Residue by residue: a small binder for a DUF5655 domain-containing protein

The target is a DUF5655 domain-containing protein from Planctomycetota, and the binder is a 63-residue minibinder.

Target sequence: MSDFEERLKQAAARGANRASQSMSEADRKKAEQEVLKGLHSKYRLVLSERIEQVMRKVIDLFPGFRFQTVFGESGWGAACMRDDLVLRKGQRENRYSRFEMAVRPLNEFYVLDLQAKGTIANRELLTRSFYQPLGEVDLDKFKELVEQWSLAYAELYTANR

Starting binder sequence: MSIVLKILKKLLRRMKKQFSPEQIERAIKYLEHAEKEGFSDKDLIDFFILILDRLEEKKREEQ

Co-folded model of the target and the binder:
Amino acid sequence: MSDFEERLKQAAARGANRASQSMSEADRKKAEQEVLKGLHSKYRLVLSERIEQVMRKVIDLFPGFRFQTVFGESGWGAACMRDDLVLRKGQRENRYSRFEMAVRPLNEFYVLDLQAKGTIANRELLTRSFYQPLGEVDLDKFKELVEQWSLAYAELYTANR
Amino acid sequence: MSIVLKILKKLLRRMKKQFSPEQIERAIKYLEHAEKEGFSDKDLIDFFILILDRLEEKKREEQ
């Protein structure tokens, strides 16, 4: 067998090995993504429960707010809102206030993403977001933010209503 | 609505001895919105199991 024929066989073997390794790596990545998908579902379930609990406490502090479960394109969570009819120089004016917190749907970046928006008397005065990679989530940190952002809205609402 | 979701909802509604009506209604809502997000039948089943595990975990925490 010529030296060139042996080198040709070795090159073919290396190519086959590379193809096999590439297929194995794709399978591992897909399996990891399935694990991260499960983590997201679990974390979202826990956080949406906490968001609802905290949102109901906000409503208890401010009579006149209505509770709403949030399930949509913005994510899963809860909101509270109110509409007030105010007379100003003989004119009727509607003043809208809403506080919403939601966990975003799973995205291509595989993060847990918590968002909040606060409107007070027609003014958007609070916007918050925080995210962590799903493999690095500190769930207690997210629960703390749910509380902190709710306190921030309560303070802003009292000051700006 | 997928056939799998219909079956899972029916199963949840039969668990009145294990879970409160409030817990069952909430679980149903989670599954319905998961389907709207494009969960496959497999993903719906996996999520159903997660929901049940969470409900059982909460019962142990209350004891």

All structures and all changes in binding described here were computed with a prediction model; none were measured in the lab.

The first step made three replacements in the binder: R26->Q, I51->M and K58->L. R26, on helix 2, formed a salt bridge with the target's E52. On helix 3, I51 packed against the target's L45, and K58 formed a salt bridge with the target's E49. Predicted affinity was far lower, so the starting design remained the working design. The model no longer placed the binder with confidence, so no new contacts can be read. A likely factor is that neither glutamine nor leucine carries the positive charge that had faced an acidic target residue.

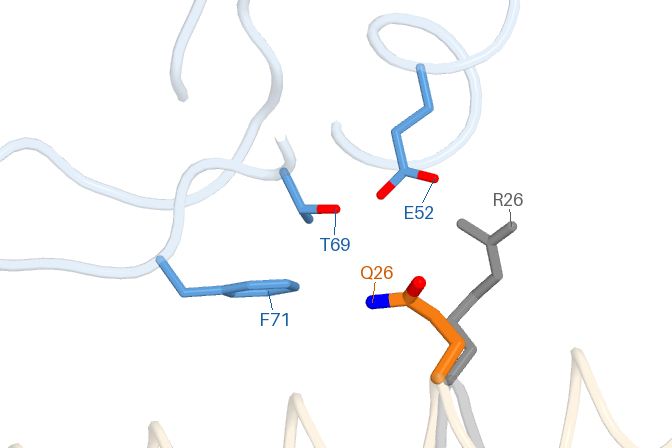
R26->Q laid onto the earlier design's pose, with the old side chain in gray, the new one in orange and the target's E52, T69 and F71 in blue. Here and below, any dashes link polar atoms that lie close in one sampled model; the text counts only contacts that most of the models share.

The second step combined L11->K on helix 1 with L52->V on helix 3. Neither leucine had a steady contact with the target. The pair came out far behind in the prediction, again without a dependable pose, and was dropped. Target contacts cannot explain this. One possibility is that L11 helps hold the binder's own helices together, a role poorly suited to a charged lysine.

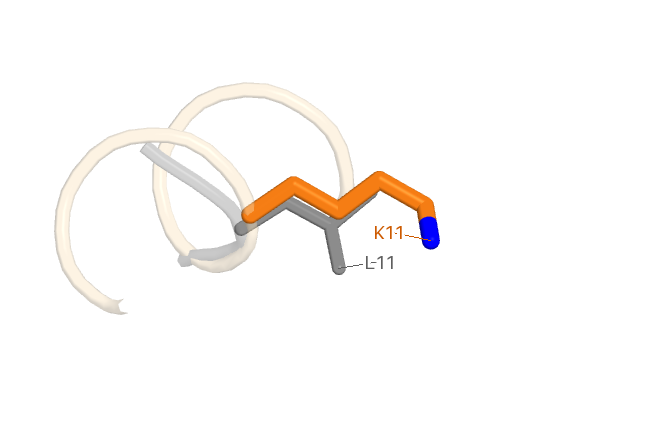
L11->K laid onto the earlier design's pose, with no target residue close enough to be drawn.

Next came I28->K on helix 2 and L50->I on helix 3. I28 had no steady target contact, while L50 sat only loosely against the target's G38, S41, K42 and L45. This version was superior by the score and became the working design. I50 now packed against the target's G38 and K42, and K28 still touched nothing steadily. Isoleucine's different shape may fit this spot more closely, though the two replacements were not tested apart.

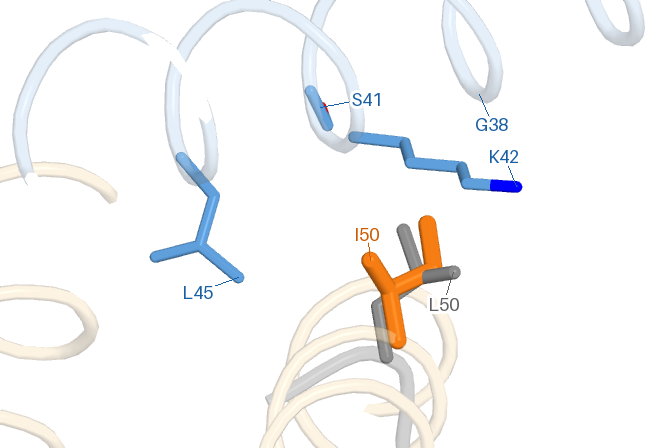
L50->I beside the target's G38, S41, K42 and L45.

The fourth step tried H33->W on helix 2 with I50->M on helix 3. H33 packed against the target's F71 and W76, and I50 against its G38 and K42. Predicted affinity was lower, and the working design stayed as it was. W33 kept both aromatic neighbors and added G72, while M50 exchanged G38 for S41. The binder's D43 also lost its packing against the target's K37. These contacts do not clearly account for the drop; the bulk of tryptophan may have been hard to accommodate.

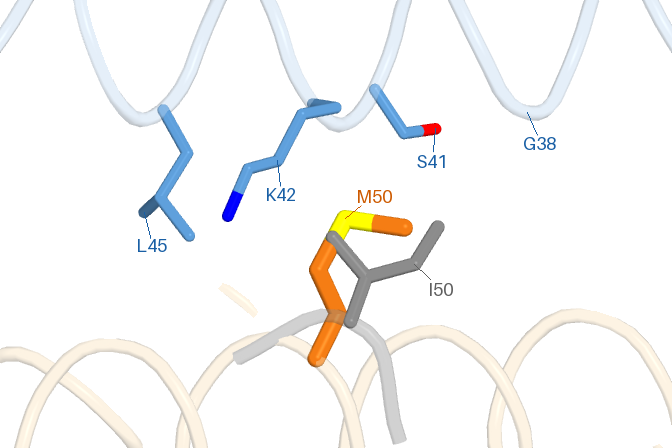
I50->M beside the target's G38, S41, K42 and L45.

Three replacements followed: R26->K and K29->L on helix 2, and E56->K on helix 3. R26 held its salt bridge with the target's E52, while K29 and E56 had no steady target contact. The trio came out ahead in the prediction and was carried forward. K26 kept the salt bridge, L29 came into light contact with the target's F71, and K56 remained free of the target. A nonpolar side chain beside F71 is a plausible benefit, but the gain cannot be assigned to any one replacement.

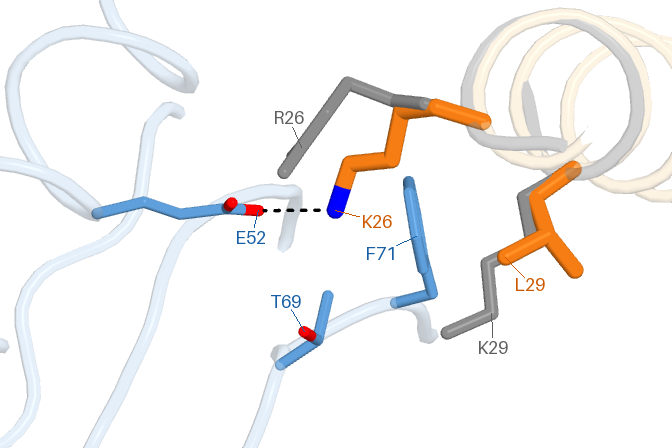
R26->K and K29->L near the target's E52, T69 and F71.

The sixth step changed E37->Y on helix 2 and I51->Y on helix 3. E37 formed a salt bridge with the target's R44, and it both hydrogen-bonded to and packed against W76. I51 lightly touched L45. The double replacement was far inferior by the score and was set aside, with no trustworthy pose to inspect. Tyrosine has no negative charge to pair with R44, which may be part of the reason.

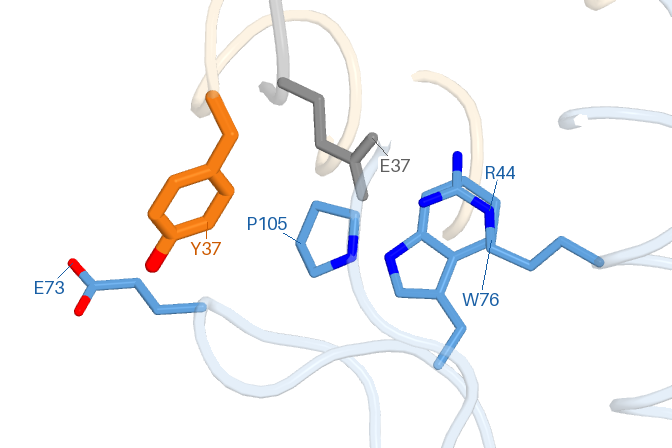
E37->Y near the target's R44, E73, W76 and P105.

In the next step, K26->R and E37->L on helix 2 were joined by R54->S on helix 3. K26 paired with the target's E52, and E37 had the R44 and W76 contacts just described. R54 packed against L45, V46 and E49 and formed a salt bridge with E49. Predicted affinity fell sharply, the pose became unreliable, and the working design was kept. K26->R preserves its charge, so the lost charges at 37 and 54 are the likelier suspects.

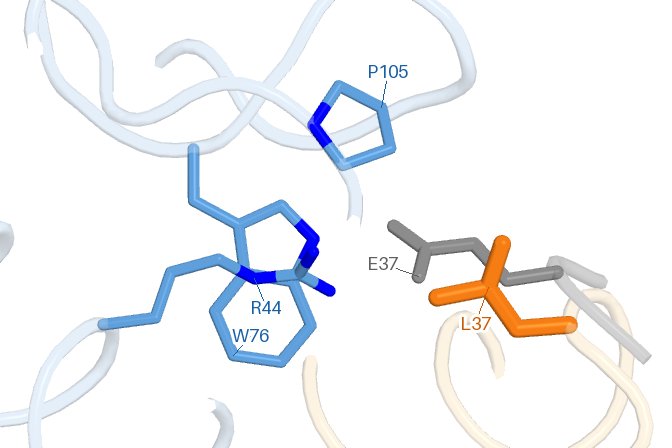
E37->L near the target's R44, W76 and P105.

The eighth step paired L52->V with R54->H, both on helix 3. L52 had no steady target contact, and R54 held the contacts with L45, V46 and E49 given above. This pair came out ahead in the prediction and became the working design. H54 gave up the salt bridge but hydrogen-bonded to the target's K42 and E49 and packed against L45 and E49. Elsewhere, the binder's E57 gained a salt bridge with the target's K42. Histidine's polar ring may suit this mixed-charge patch. V52 still touched nothing, though its presence here shows that valine at 52 can be tolerated.

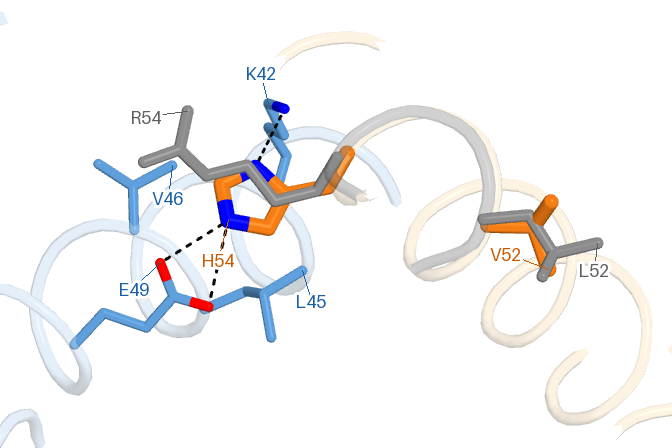
R54->H and L52->V near the target's K42, L45, V46 and E49.

Then A34->V on helix 2 was combined with I50->V on helix 3. A34 only grazed the target's W76, while I50 packed against G38 and K42. Predicted affinity was much lower, and the pair was not kept. V34 packed more firmly against W76, but V50 retained only K42. The binder's H33 gained a hydrogen bond to W76 and packing on G72, and its F39 packed on K37. Against that, Y30 lost its hydrogen bond to S48, and E37 lost both its hydrogen bond to W76 and its packing there. Extra bulk at 34 may have disturbed these neighbors.

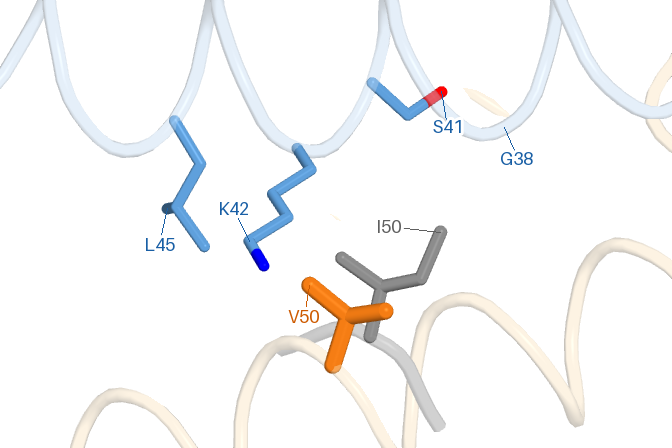
I50->V beside the target's G38, S41, K42 and L45.

The tenth step replaced V4->T on helix 1 and D41->S on helix 3, two positions without steady target contacts. The prediction was essentially unchanged, and the working design stayed in place. Neither new residue reached the target, which fits the flat result.

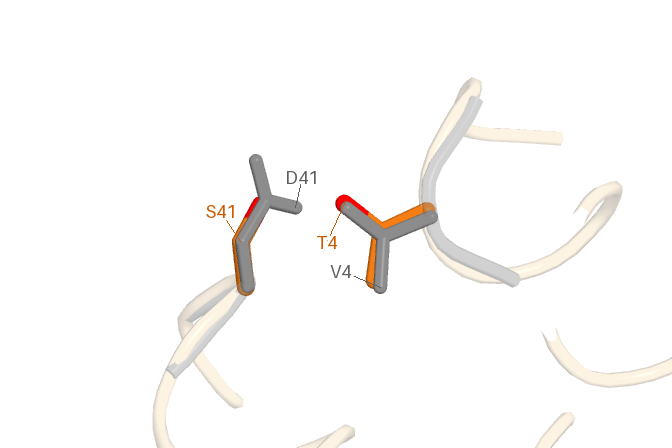
V4->T and D41->S, with no target residue close enough to be drawn.

Two helix 2 residues changed next: Y30->H and E37->Q. Y30 packed against the target's L45, F71 and W76 and hydrogen-bonded to S48; E37 still bridged R44 and engaged W76. The result was far behind in the prediction, so neither replacement was retained. H30 kept L45 and W76 but lost F71 and S48. Q37 hydrogen-bonded to R44 and packed on P105, no longer touching W76. New contacts from H33 to the backbone of G72, and from F47 to R44 and L45, did not make up the difference. Neutral glutamine cannot form the salt bridge with R44, a probable cost.

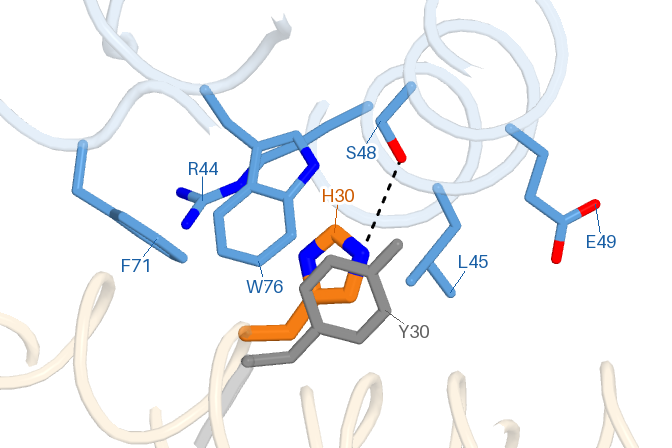
Y30->H near the target's R44, L45, S48, E49, F71 and W76.

The following step made E37->M on helix 2 and D43->E on helix 3. E37 had the same R44 and W76 contacts, while D43 formed a salt bridge with the target's K37 despite sitting near the like-charged E34. Predicted affinity was far lower, and the working design did not change. E43 kept its salt bridge, but M37 packed only on the target's E73. The loss of a charged partner for R44 is again a reasonable suspicion.

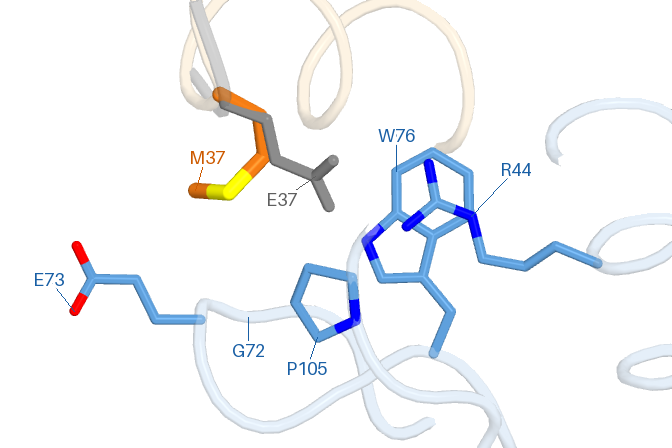
E37->M near the target's R44, G72, E73, W76 and P105.

E57->A and K58->A, neighbors on helix 3, were then tried together. E57 formed a salt bridge with the target's K42, and K58 formed one with its E49. The double alanine version was inferior by the score and was discarded. Neither alanine made a steady target contact, and Y30 also lost its hydrogen bond to S48. Two missing charge pairs offer a simple explanation.

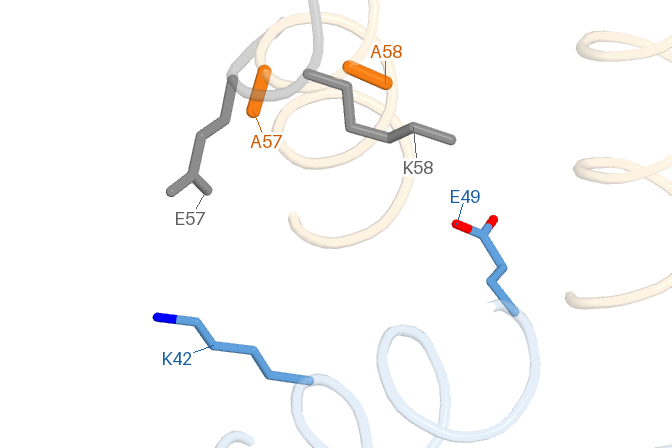
E57->A and K58->A near the target's K42 and E49.

The next step brought together A34->G on helix 2 with F47->L and I51->Q on helix 3. A34 lightly touched the target's W76, F47 packed on S41 and W76, and I51 brushed L45. The combination came out far behind in the prediction, leaving the working design as before. G34 still grazed W76, Q51 packed on L45, and L47 made only light contact with S41 and W76. Leucine lacks the aromatic ring that phenylalanine offers W76, which may have contributed.

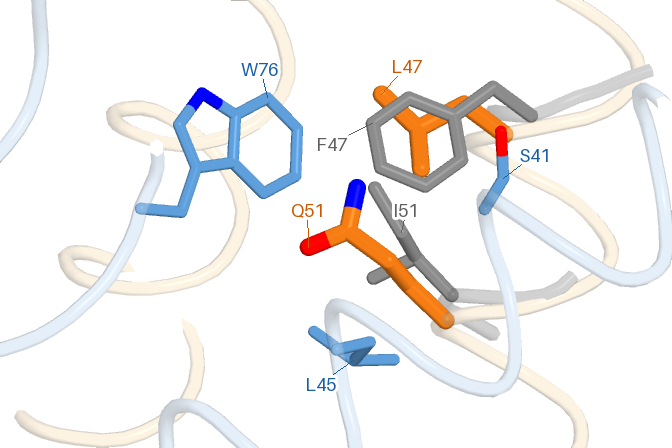
F47->L and I51->Q near the target's S41, L45 and W76.

Y30->R on helix 2 was next, alongside E62->K on helix 3. Y30 had its packing on L45, F71 and W76 and its hydrogen bond to S48; E62 had no steady target contact. Predicted affinity dropped by a large margin, and both replacements were rejected. Yet R30 kept every listed contact and added a salt bridge with the target's E52, while K62 touched nothing. The contacts do not explain the result, though the loss of an aromatic ring beside F71 and W76 could matter.

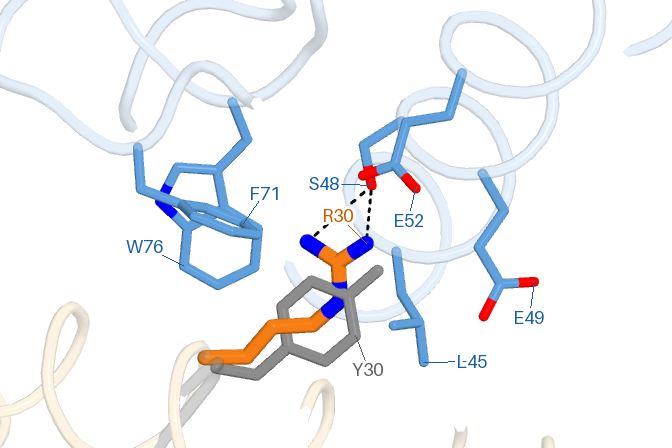
Y30->R near the target's L45, S48, E49, E52, F71 and W76.

Another step changed D43->L and F47->I on helix 3. D43 formed its salt bridge with the target's K37, and F47 packed on S41 and W76. The pair was far inferior by the score, the binder had no reliable placement, and the working design was unchanged. Leucine cannot pair with K37, and isoleucine has no aromatic ring for W76; either could be involved.

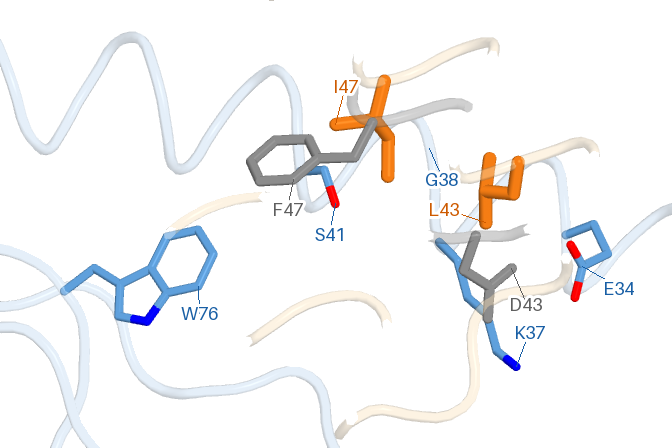
D43->L and F47->I near the target's E34, K37, G38, S41 and W76.

The best design overall was the one reached with L52->V and R54->H. It differs from the start by R26->K, I28->K, K29->L, L50->I, L52->V, R54->H and E56->K, and its predicted affinity is far higher than the starting design's.

Final binder sequence: MSIVLKILKKLLRRMKKQFSPEQIEKAKLYLEHAEKEGFSDKDLIDFFIIIVDHLKEKKREEQ

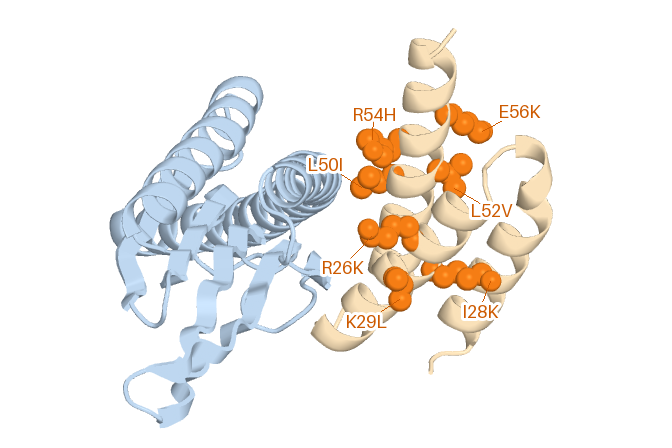
The whole final complex, with the target in pale blue, the binder in pale orange and the side chains that differ from the start as orange spheres.

The predictions favor a binder that meets this target's W76, F71 and L45 with aromatic and nonpolar side chains and answers the surrounding charges. Position 37 has the most consistent record: glutamate bridges R44 and engages W76, and sets containing tyrosine, leucine, glutamine or methionine there all fell far behind. Tyrosine at 30 and phenylalanine at 47 are also favored, since every set that altered them did much worse. Isoleucine suits 50 better than the methionine or valine sets, and alanine at 34 is safer than valine or glycine.

For charge, the predictions favor lysine or arginine at 26 facing E52, aspartate at 43 facing K37, glutamate at 57 facing K42 and lysine at 58 facing E49. Histidine at 54 can serve both K42 and E49. What to avoid is neutralizing these positions or adding bulk near W76. Most replacements were tested in groups, so these preferences are strongest where several different sets agree, as at 37, and more tentative elsewhere.